# Swapping residues in an antibody Fv against a HicA family toxin

The target is a type II toxin-antitoxin system HicA family toxin from Actinomycetes.

Target sequence: MPVLVMAPLTSATMGEQWPSLRGRRMRAILERLCGDPVRREGSHCTFRSPKTGELFTFAYHDNREIRGHMVRRILVVDVGLKTEEARREAR

Starting Fv, numbered sequentially along each chain: VH: QVQLQESGPGLVAPSQSLSITCTVSGFSLTKYVVNWVRQPPGKGLEWLGMIFEDDDKSYNSALKSRLSISKDNSKSQVFLKMNSLHTDDTARYYCARNKGTGMAYWGQGTTVTVSS VL: DIVLTQSPASLSASVGETVTITCRASGNVYSFFAWYQQKQGKSPQLLVYYADSLEDGVPSRFSGSGSGTQYSLKINSLQPDDFGSYYCQHYNPNSVTFGGGTKLEIK

Backbone model:
């Protein structure tokens, strides 16, 4: 298994924690940043990263909360926003 | 060594169709995005569209009704077709391969003149 | 669709000067942004990608910066080889947009 680097969940790492987002809001952000989903299968939407051109899948539930560390991972790693851009998007 | 080369008709009459072939080498069309870009004489660059590794496509919205992009992965060729030509479609036509968010590799371009 | 407004449209400068070309987007384009140089009669060449990353072989006197809707290309200590046209570009998987270009000429 690959070595997993776990980021701290406390505010000590940054001045503010990454906010949680509802699935509906994350979906809207992804559609704005990545365009229409390449594919939609049930609650899963597949998007193309504007940074890398690679596909990634987002599991979508309207009212389910996406935790802040996952918000960061989706926006910074999958989409390819710089950290400050991603932080502003998630506010 | 990544190379792209465009081949087109040179002169085409208005209302006819344009077909241009981009022949690539040094990479696989199953792994990289290729763009079409044109440049009218003395003017700027205009993106026409792109074709993704999985054959998905995106087009310039203003030109979408007249454009078709396709490819043949086994022949390493990408095709641009544009219908209903106008004299304003006179331009140098390029194909270019992405490197992330930028087009790092360009063909030398082929000039197409739309004239009676 | 995003519109890129590039300025100035033309610029005269002397060898050794520092110049800045700007590009304003009609909406937030994030760092999905690139700059190209095109010398007379040649194909465009990528200079900067991801807003501020230099392409291999591009001299360090070129630099990109910006965020949101405002992006800039700075050329320090102009050399004779730097004269030509410059284009900004925004990318997303649905569309690509070029700015109108800046012609950089010898004063």
């Amino acid at each position: 298994m690959p070595v997993l680097v776990m980021a701290p969940l406390t505010s000590a790492t940054m001045g503010e924690q990454w906010p949680s987002l509802r699935g509906r809001r994350m979906r809207a952000i992804l559609e704005r940043l990545c365009g229409d989903p390449v594919r939609r299968e049930g609650s899963h939407c597949t998007f193309r990263s504007p940074k890398t051109g690679e596909l990634f899948t987002f599991a979508y539930h309207d009212n389910r909360e996406i935790r802040g560390h996952m918000v960061r991972r989706i926006l910074v790693v999958d989409v390819g926003l710089k950290t400050e851009e991603a932080r502003r998007e998630a506010r | 060594q990544v190379q792209l080369q465009e081949s087109g008709p040179g002169l085409v009459a208005p209302s006819q169709s344009l077909s241009i072939t981009c022949t690539v080498s040094g990479f696989s069309l199953t792994k990289y995005v290729v763009n079409w870009v044109r440049q009218p004489p003395g003017k700027g660059l205009e993106w026409l569209g792109m074709i993704f590794e999985d054959d998905d496509k995106s087009y310039n919205s203003a030109l979408k009704s007249r454009l078709s992009i396709s490819k043949d992965n086994s022949k390493s060729q990408v095709f641009l077709k544009m219908n209903s030509l106008h004299t304003d479609d006179t331009a140098r036509y390029y194909c270019a391969r992405n490197k992330g968010t930028g087009m790092a590799y360009w063909g030398q371009g082929t000039t197409v003149t739309v004239s009676s | 669709d995003i519109v890129l407004t590039q300025s100035p449209a033309s610029l005269s400068a002397s060898v050794g000067e520092t110049v800045t070309i700007t590009c304003r987007a009609s909406g937030n384009v994030y760092s999905f942004f690139a700059w190209y140089q095109q010398k007379q009669g040649k194909s465009p060449q990528l200079l900067v990608y991801y807003a501020d990353s230099l392409e291999d072989g591009v001299p360090s006197r070129f630099s990109g910066s910006g965020s949101g809707t405002q992006y800039s290309l700075k050329i320090n200590s102009l050399q004779p080889d730097d004269f030509g046209s410059y284009y900004c570009q925004h990318y997303n998987p649905n569309s690509v947009t070029f700015g109108g270009g800046t012609k950089l000429e010898i004063k």

Every structure and outcome described here comes from a computer prediction, and none has been measured.

## 1. Light-chain Y30R

Per the model, binding drops sharply after light-chain Y30R. In the starting design, this CDR-L1 tyrosine lies against the target's L33, L81, E85 and E89 and hydrogen-bonds to E89. Arginine might seem a natural partner for the glutamates, yet the mutant cannot be placed reliably on the target. A flexible, charged chain is probably a poor substitute for a flat ring over the leucines. The starting design remains the best design so far.

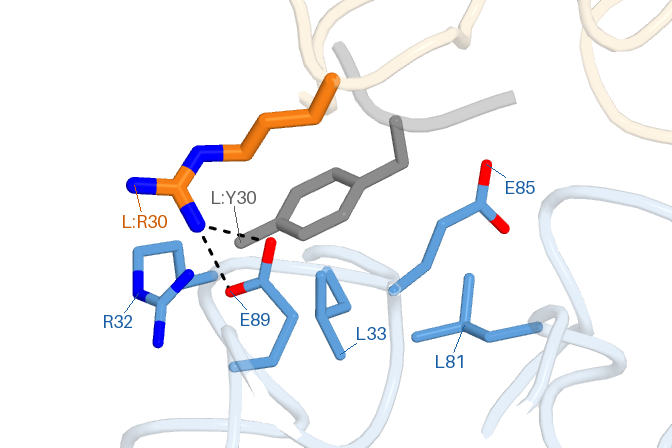
Light-chain Y30R, with the old side chain in gray, the new one in orange, and target residues R32, L33, L81, E85 and E89 in blue. These views use one predicted model apiece and draw its polar contacts as dashes; a bond that most other predictions lack is treated as absent in the text.

## 2. Light-chain Y30L and S31P

Light-chain Y30L with S31P makes predicted binding much weaker. The binding geometry becomes uncertain, so only the old contacts can guide us. Light-chain S31 rests against the target's K82 and hydrogen-bonds to E85 through both backbone and side chain. Proline has neither a backbone NH nor a hydroxyl to offer, while leucine at position 30 keeps the hydrophobicity but gives up the ring. Either swap could be responsible, and both are dropped.

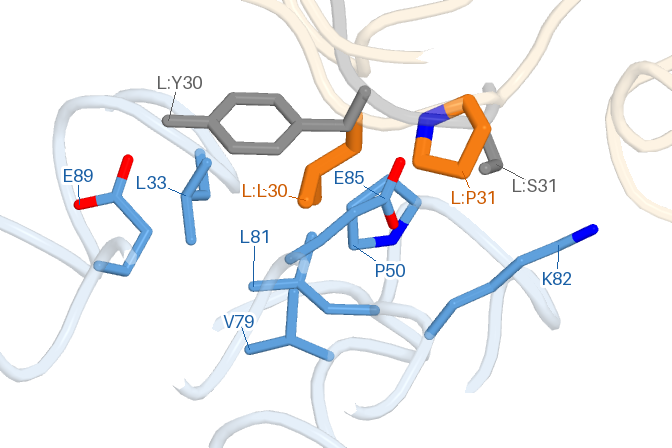
Light-chain Y30L and S31P, laid onto the earlier design's pose, with target residues L33, P50, V79, L81, K82, E85 and E89.

## 3. Light-chain S31N and P93I

With light-chain S31N and P93I, modelled binding deteriorates badly, and no dependable complex emerges. Asparagine can form hydrogen bonds, but may be too long to meet the target's E85 as serine does. In CDR-L3, light-chain P93 sits against the target's C34, R48 and P50, and isoleucine replaces its compact ring with a branched side chain. The two effects cannot be separated, and neither swap is kept.

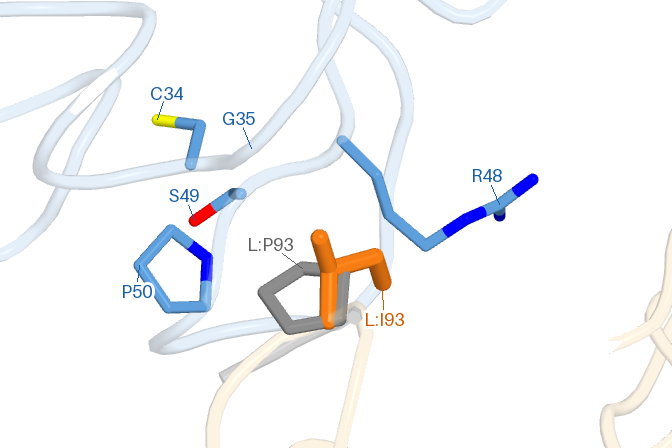
Light-chain P93I beside target residues C34, G35, R48, S49 and P50.

## 4. Light-chain Y91F and N94D

For light-chain Y91F with N94D, the computed result is weaker binding. Both positions lie in CDR-L3. Light-chain Y91 leans on the target's P50, whereas phenylalanine only grazes it. Light-chain N94 brushes the target's G35 and D36, and aspartate loses even that, perhaps because D36 repels a like charge. Nearby, light-chain F32 loses its contact with the target's G80. The pair is discarded.

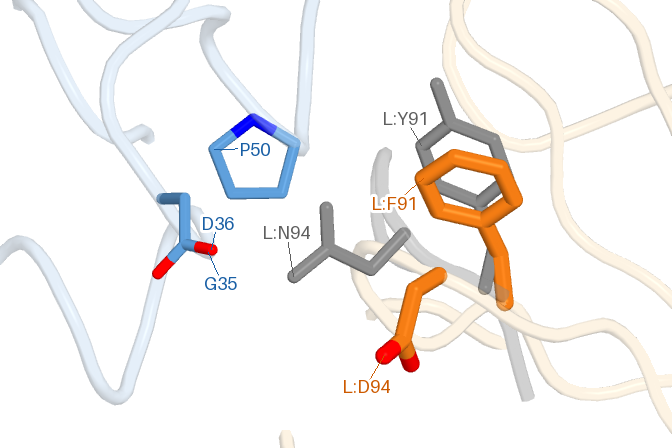
Light-chain Y91F and N94D near target residues G35, D36 and P50.

## 5. Light-chain F32A and D52I

As I read the prediction, light-chain F32A with D52I is a large loss for binding. Light-chain F32, in CDR-L1, bridges two target loops, touching P50 and K51 on one and G80 and L81 on the other. Light-chain D52, in CDR-L2, forms a salt bridge with the target's K82. Alanine removes the ring and isoleucine removes the charge, and the model no longer settles on a binding mode. Either loss could matter, and both original residues stay.

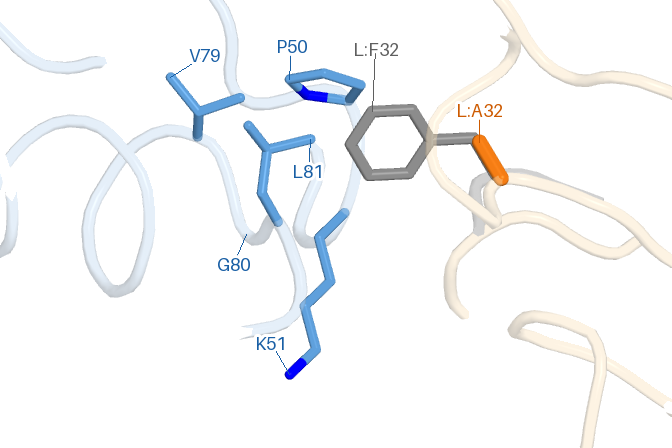
Light-chain F32A, laid onto the earlier design's pose, with target residues P50, K51, V79, G80 and L81.

## 6. Light-chain S31A and Y50S

Light-chain S31A with Y50S appears to impair predicted binding severely, leaving the Fv's placement in doubt. Light-chain Y50, in CDR-L2, lies against the target's K51 and K82 and hydrogen-bonds to the backbone of G80. Aromatic rings suit the long hydrocarbon stems of lysines, and serine is probably too short to fill that role. Alanine at position 31 also removes a hydroxyl that bonds to the target's E85. Neither swap goes forward.

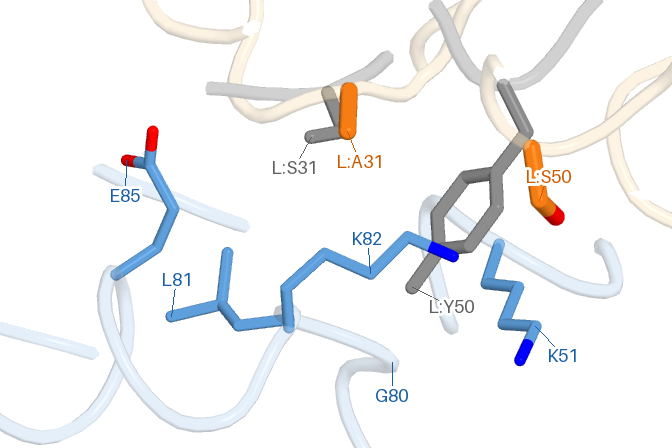
Light-chain Y50S and S31A with target residues K51, G80, L81, K82 and E85.

## 7. Light-chain Y30F and Y91F

According to the model, binding moves neither up nor down appreciably after light-chain Y30F and Y91F. Light-chain F30 still covers the target's L33, L81, E85 and E89, though without the hydrogen bond to E89, and light-chain F91 holds on to the target's P50. Elsewhere, heavy-chain D56 gains a salt bridge with the target's R48, while light-chain P93 slips off C34.

The rings seem to matter more than their hydroxyls. Since Y91F is tolerated here, N94D becomes the likelier cause of the loss in mutant 4, though it is not tested alone. The starting design is still the best design so far.

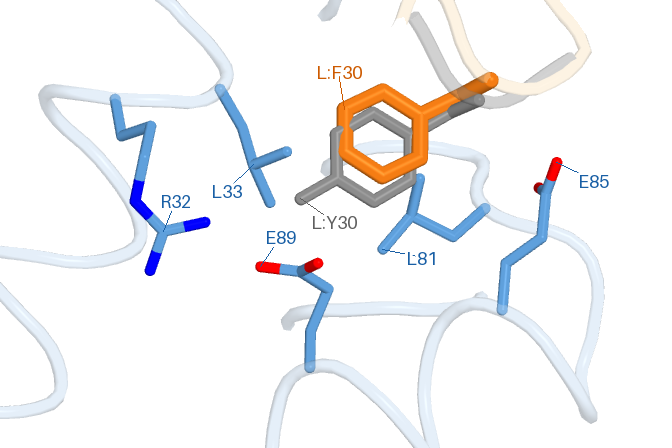
Light-chain Y30F with target residues R32, L33, L81, E85 and E89.

## 8. Light-chain Y50S

Light-chain Y50S alone makes modelled binding weaker. Without the tyrosine that meets the target's K51, K82 and G80 backbone, the predicted arrangement is again unreliable. This isolates a real cost within mutant 6. The drop is smaller here, which suggests that light-chain S31A adds harm of its own in that pair. The tyrosine stays.

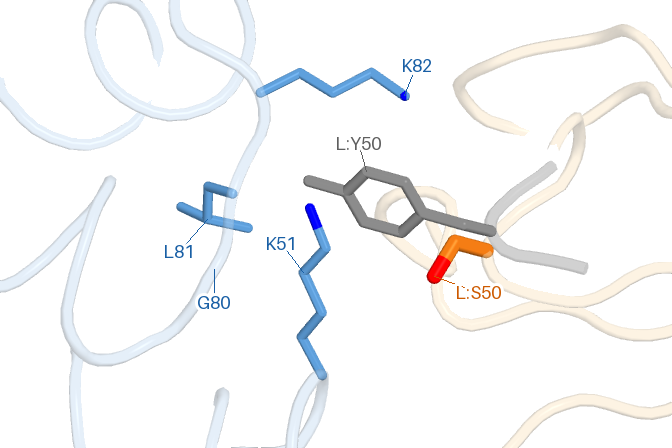
Light-chain Y50S with target residues K51, G80, L81 and K82.

## 9. Heavy-chain D54E

With heavy-chain D54E, predicted binding improves. The CDR-H2 aspartate forms a salt bridge with the target's R48, whereas in this structure the glutamate pairs with the target's R39. The swap keeps the negative charge and adds a methylene group, and that extra reach plausibly makes it easier to meet an arginine. This mutant becomes the best design so far.

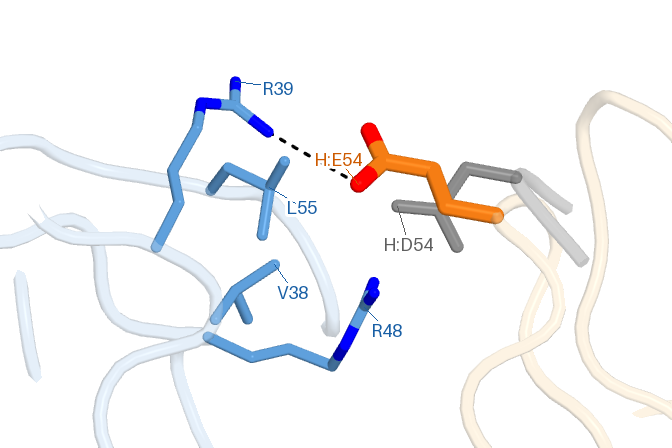
Heavy-chain D54E with target residues V38, R39, R48 and L55.

## 10. Light-chain F32V

The computed result for light-chain F32V is far weaker binding, with no trustworthy placement on the target. Valine is hydrophobic, but probably too small to span the target's P50, K51, G80 and L81 as phenylalanine does. Shrinking this residue is thus damaging by itself, which suggests that F32A could account for much of the loss in mutant 5. The swap is rejected.

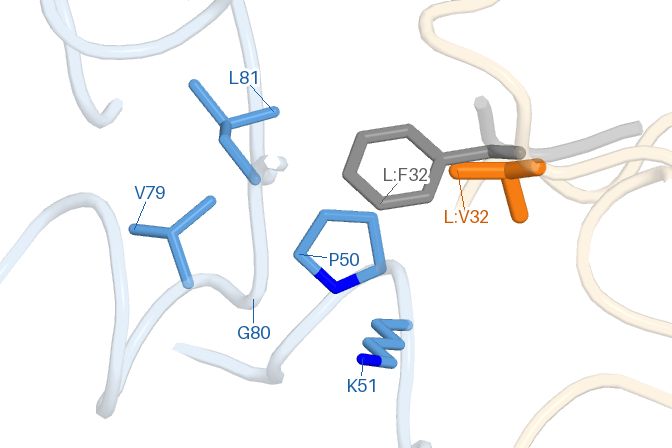
Light-chain F32V with target residues P50, K51, V79, G80 and L81.

## 11. Heavy-chain T101S and light-chain Y30W

Going by the prediction, I see heavy-chain T101S with light-chain Y30W as making little difference to binding. In the best design so far, light-chain Y30 hydrogen-bonds to the target's R32 as well as E89. Tryptophan loses the R32 bond but keeps the one to E89, and still lies across the target's L33, L81, E85 and E89. In CDR-H3, heavy-chain T101 rests against the target's K51, while serine meets it through a hydrogen bond between backbones. Another aromatic ring seems acceptable at position 30, but neither swap is adopted.

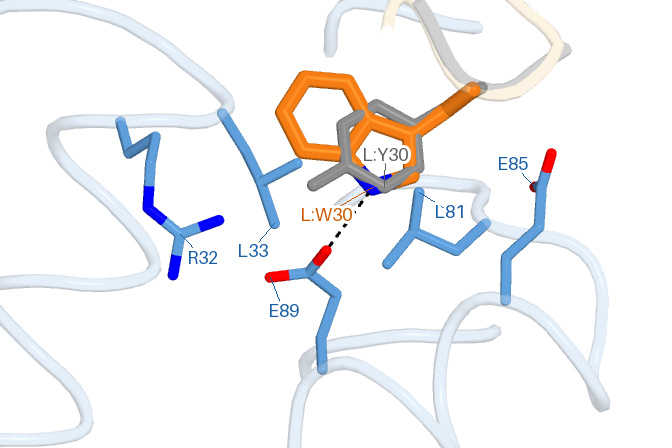
Light-chain Y30W with target residues R32, L33, L81, E85 and E89.

## 12. Light-chain Y30I

Light-chain Y30I appears to impair modelled binding greatly, and the complex becomes poorly defined. Isoleucine cannot reproduce the tyrosine's hydrogen bonds to the target's R32 and E89, but phenylalanine manages without them in mutant 7. The likelier problem is shape: every tolerated residue here has an aromatic face to lay over the target's L33 and L81. The tyrosine is retained.

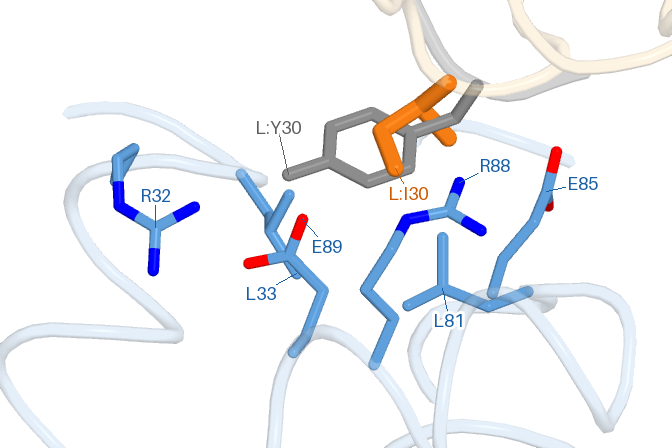
Light-chain Y30I with target residues R32, L33, L81, E85, R88 and E89.

## 13. Heavy-chain G100E and light-chain N94R

Per the model, binding rises after heavy-chain G100E and light-chain N94R. Light-chain N94 only skims the target's G35 and D36, whereas arginine settles against G35. Its positive charge may also suit the neighborhood of D36, consistent with the loss seen when aspartate is present in mutant 4. In CDR-H3, heavy-chain position 100 makes only glancing contact with the target's K51 and T52, before and after. The visible change is at the arginine, but the credit belongs to the pair, and both swaps join D54E in the best design so far.

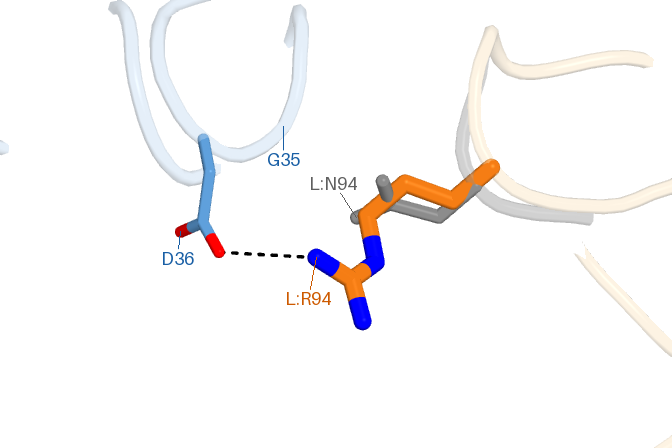
Light-chain N94R near target residues G35 and D36.

## 14. Heavy-chain D56G and light-chain P93Y

Heavy-chain D56G with light-chain P93Y makes predicted binding stronger. Heavy-chain position 56, in CDR-H2, has no lasting target contact in either form. Light-chain Y93 gives up proline's contact with the target's C34, keeps R48 and P50, and extends along K51, T52 and G53.

Its neighbors adjust too. Light-chain N92 takes over from Y91 against the target's P50, and light-chain R94 now hydrogen-bonds to the target backbone at L33 and C34, where a helix ends. A broad ring may fit the turn around P50 better than proline or isoleucine, although a contribution from D56G cannot be excluded. Both swaps enter the best design so far.

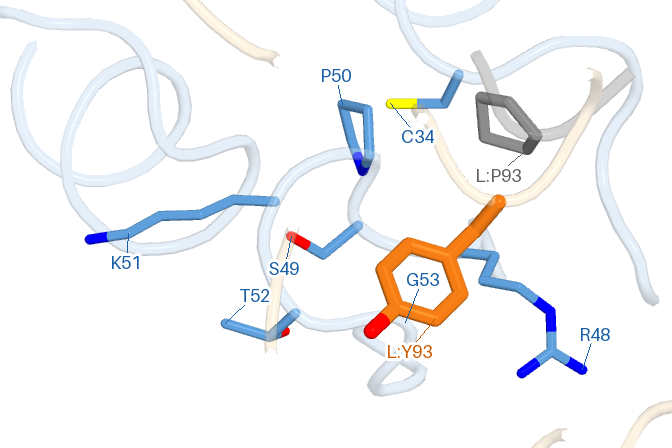
Light-chain P93Y with target residues C34, R48, S49, P50, K51, T52 and G53.

## 15. Heavy-chain F52Y and E54G

With heavy-chain F52Y and E54G, computed binding deteriorates sharply. In the best design so far, both CDR-H2 residues engage the target's R48, F52 by lying against it and E54 through a salt bridge. Glutamate therefore seems able to reach either R39 or R48. Neither replacement keeps a stable hold on the target.

The losses spread: heavy-chain T101 loses its backbone hydrogen bond to the target's K51, light-chain Y93 leaves K51, and light-chain N92 leaves P50. Removing the charge is an obvious suspect, but the added hydroxyl may also fit poorly. Both swaps are dropped.

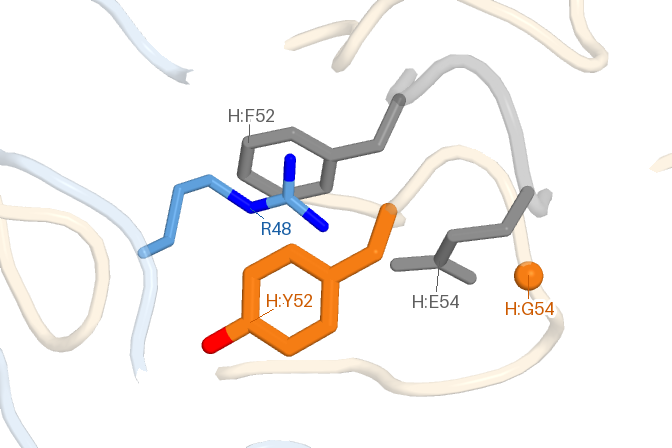
Heavy-chain E54G and F52Y beside target residue R48.

## The resulting design

Mutant 14 is the overall best, carrying heavy-chain D54E, D56G and G100E and light-chain P93Y and N94R. Its interface is modelled with confidence, and it is predicted to bind far better than the starting design.

Final sequence: VH: QVQLQESGPGLVAPSQSLSITCTVSGFSLTKYVVNWVRQPPGKGLEWLGMIFEEDGKSYNSALKSRLSISKDNSKSQVFLKMNSLHTDDTARYYCARNKETGMAYWGQGTTVTVSS VL: DIVLTQSPASLSASVGETVTITCRASGNVYSFFAWYQQKQGKSPQLLVYYADSLEDGVPSRFSGSGSGTQYSLKINSLQPDDFGSYYCQHYNYRSVTFGGGTKLEIK

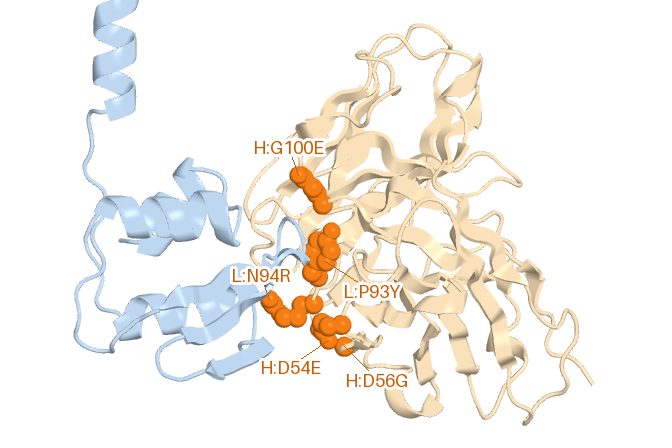
The whole final complex, with the target in pale blue, the binder in pale orange, and side chains that differ from the start as orange spheres.

## What this target wants from a binder

The predictions favor an interface built on light-chain aromatic rings. Position 30 needs one over the target's L33 and L81, with tyrosine, phenylalanine and tryptophan all tolerated. Light-chain F32 spans the target's P50 and G80 loops, and light-chain Y50 lies against its K51 and K82. Light-chain Y93 and R94, each introduced with another swap, extend the contact along the target's turn at P50 and to its backbone at L33 and C34.

Around these rings, the favored design matches polar partners. Light-chain S31 bonds to the target's E85, and light-chain D52 pairs with its K82. Heavy-chain F52, E53 and E54 gather around the target's R48, with glutamate preferred to aspartate at position 54, while heavy-chain T101 holds the target's K51.

The predictions most clearly disfavor replacing the rings at light-chain positions 30, 32 and 50 with the non-aromatic residues tried, even hydrophobic ones. On evidence from paired swaps only, they also argue against changing light-chain S31, placing an acid at light-chain position 94, or disturbing the heavy-chain grip on the target's R48.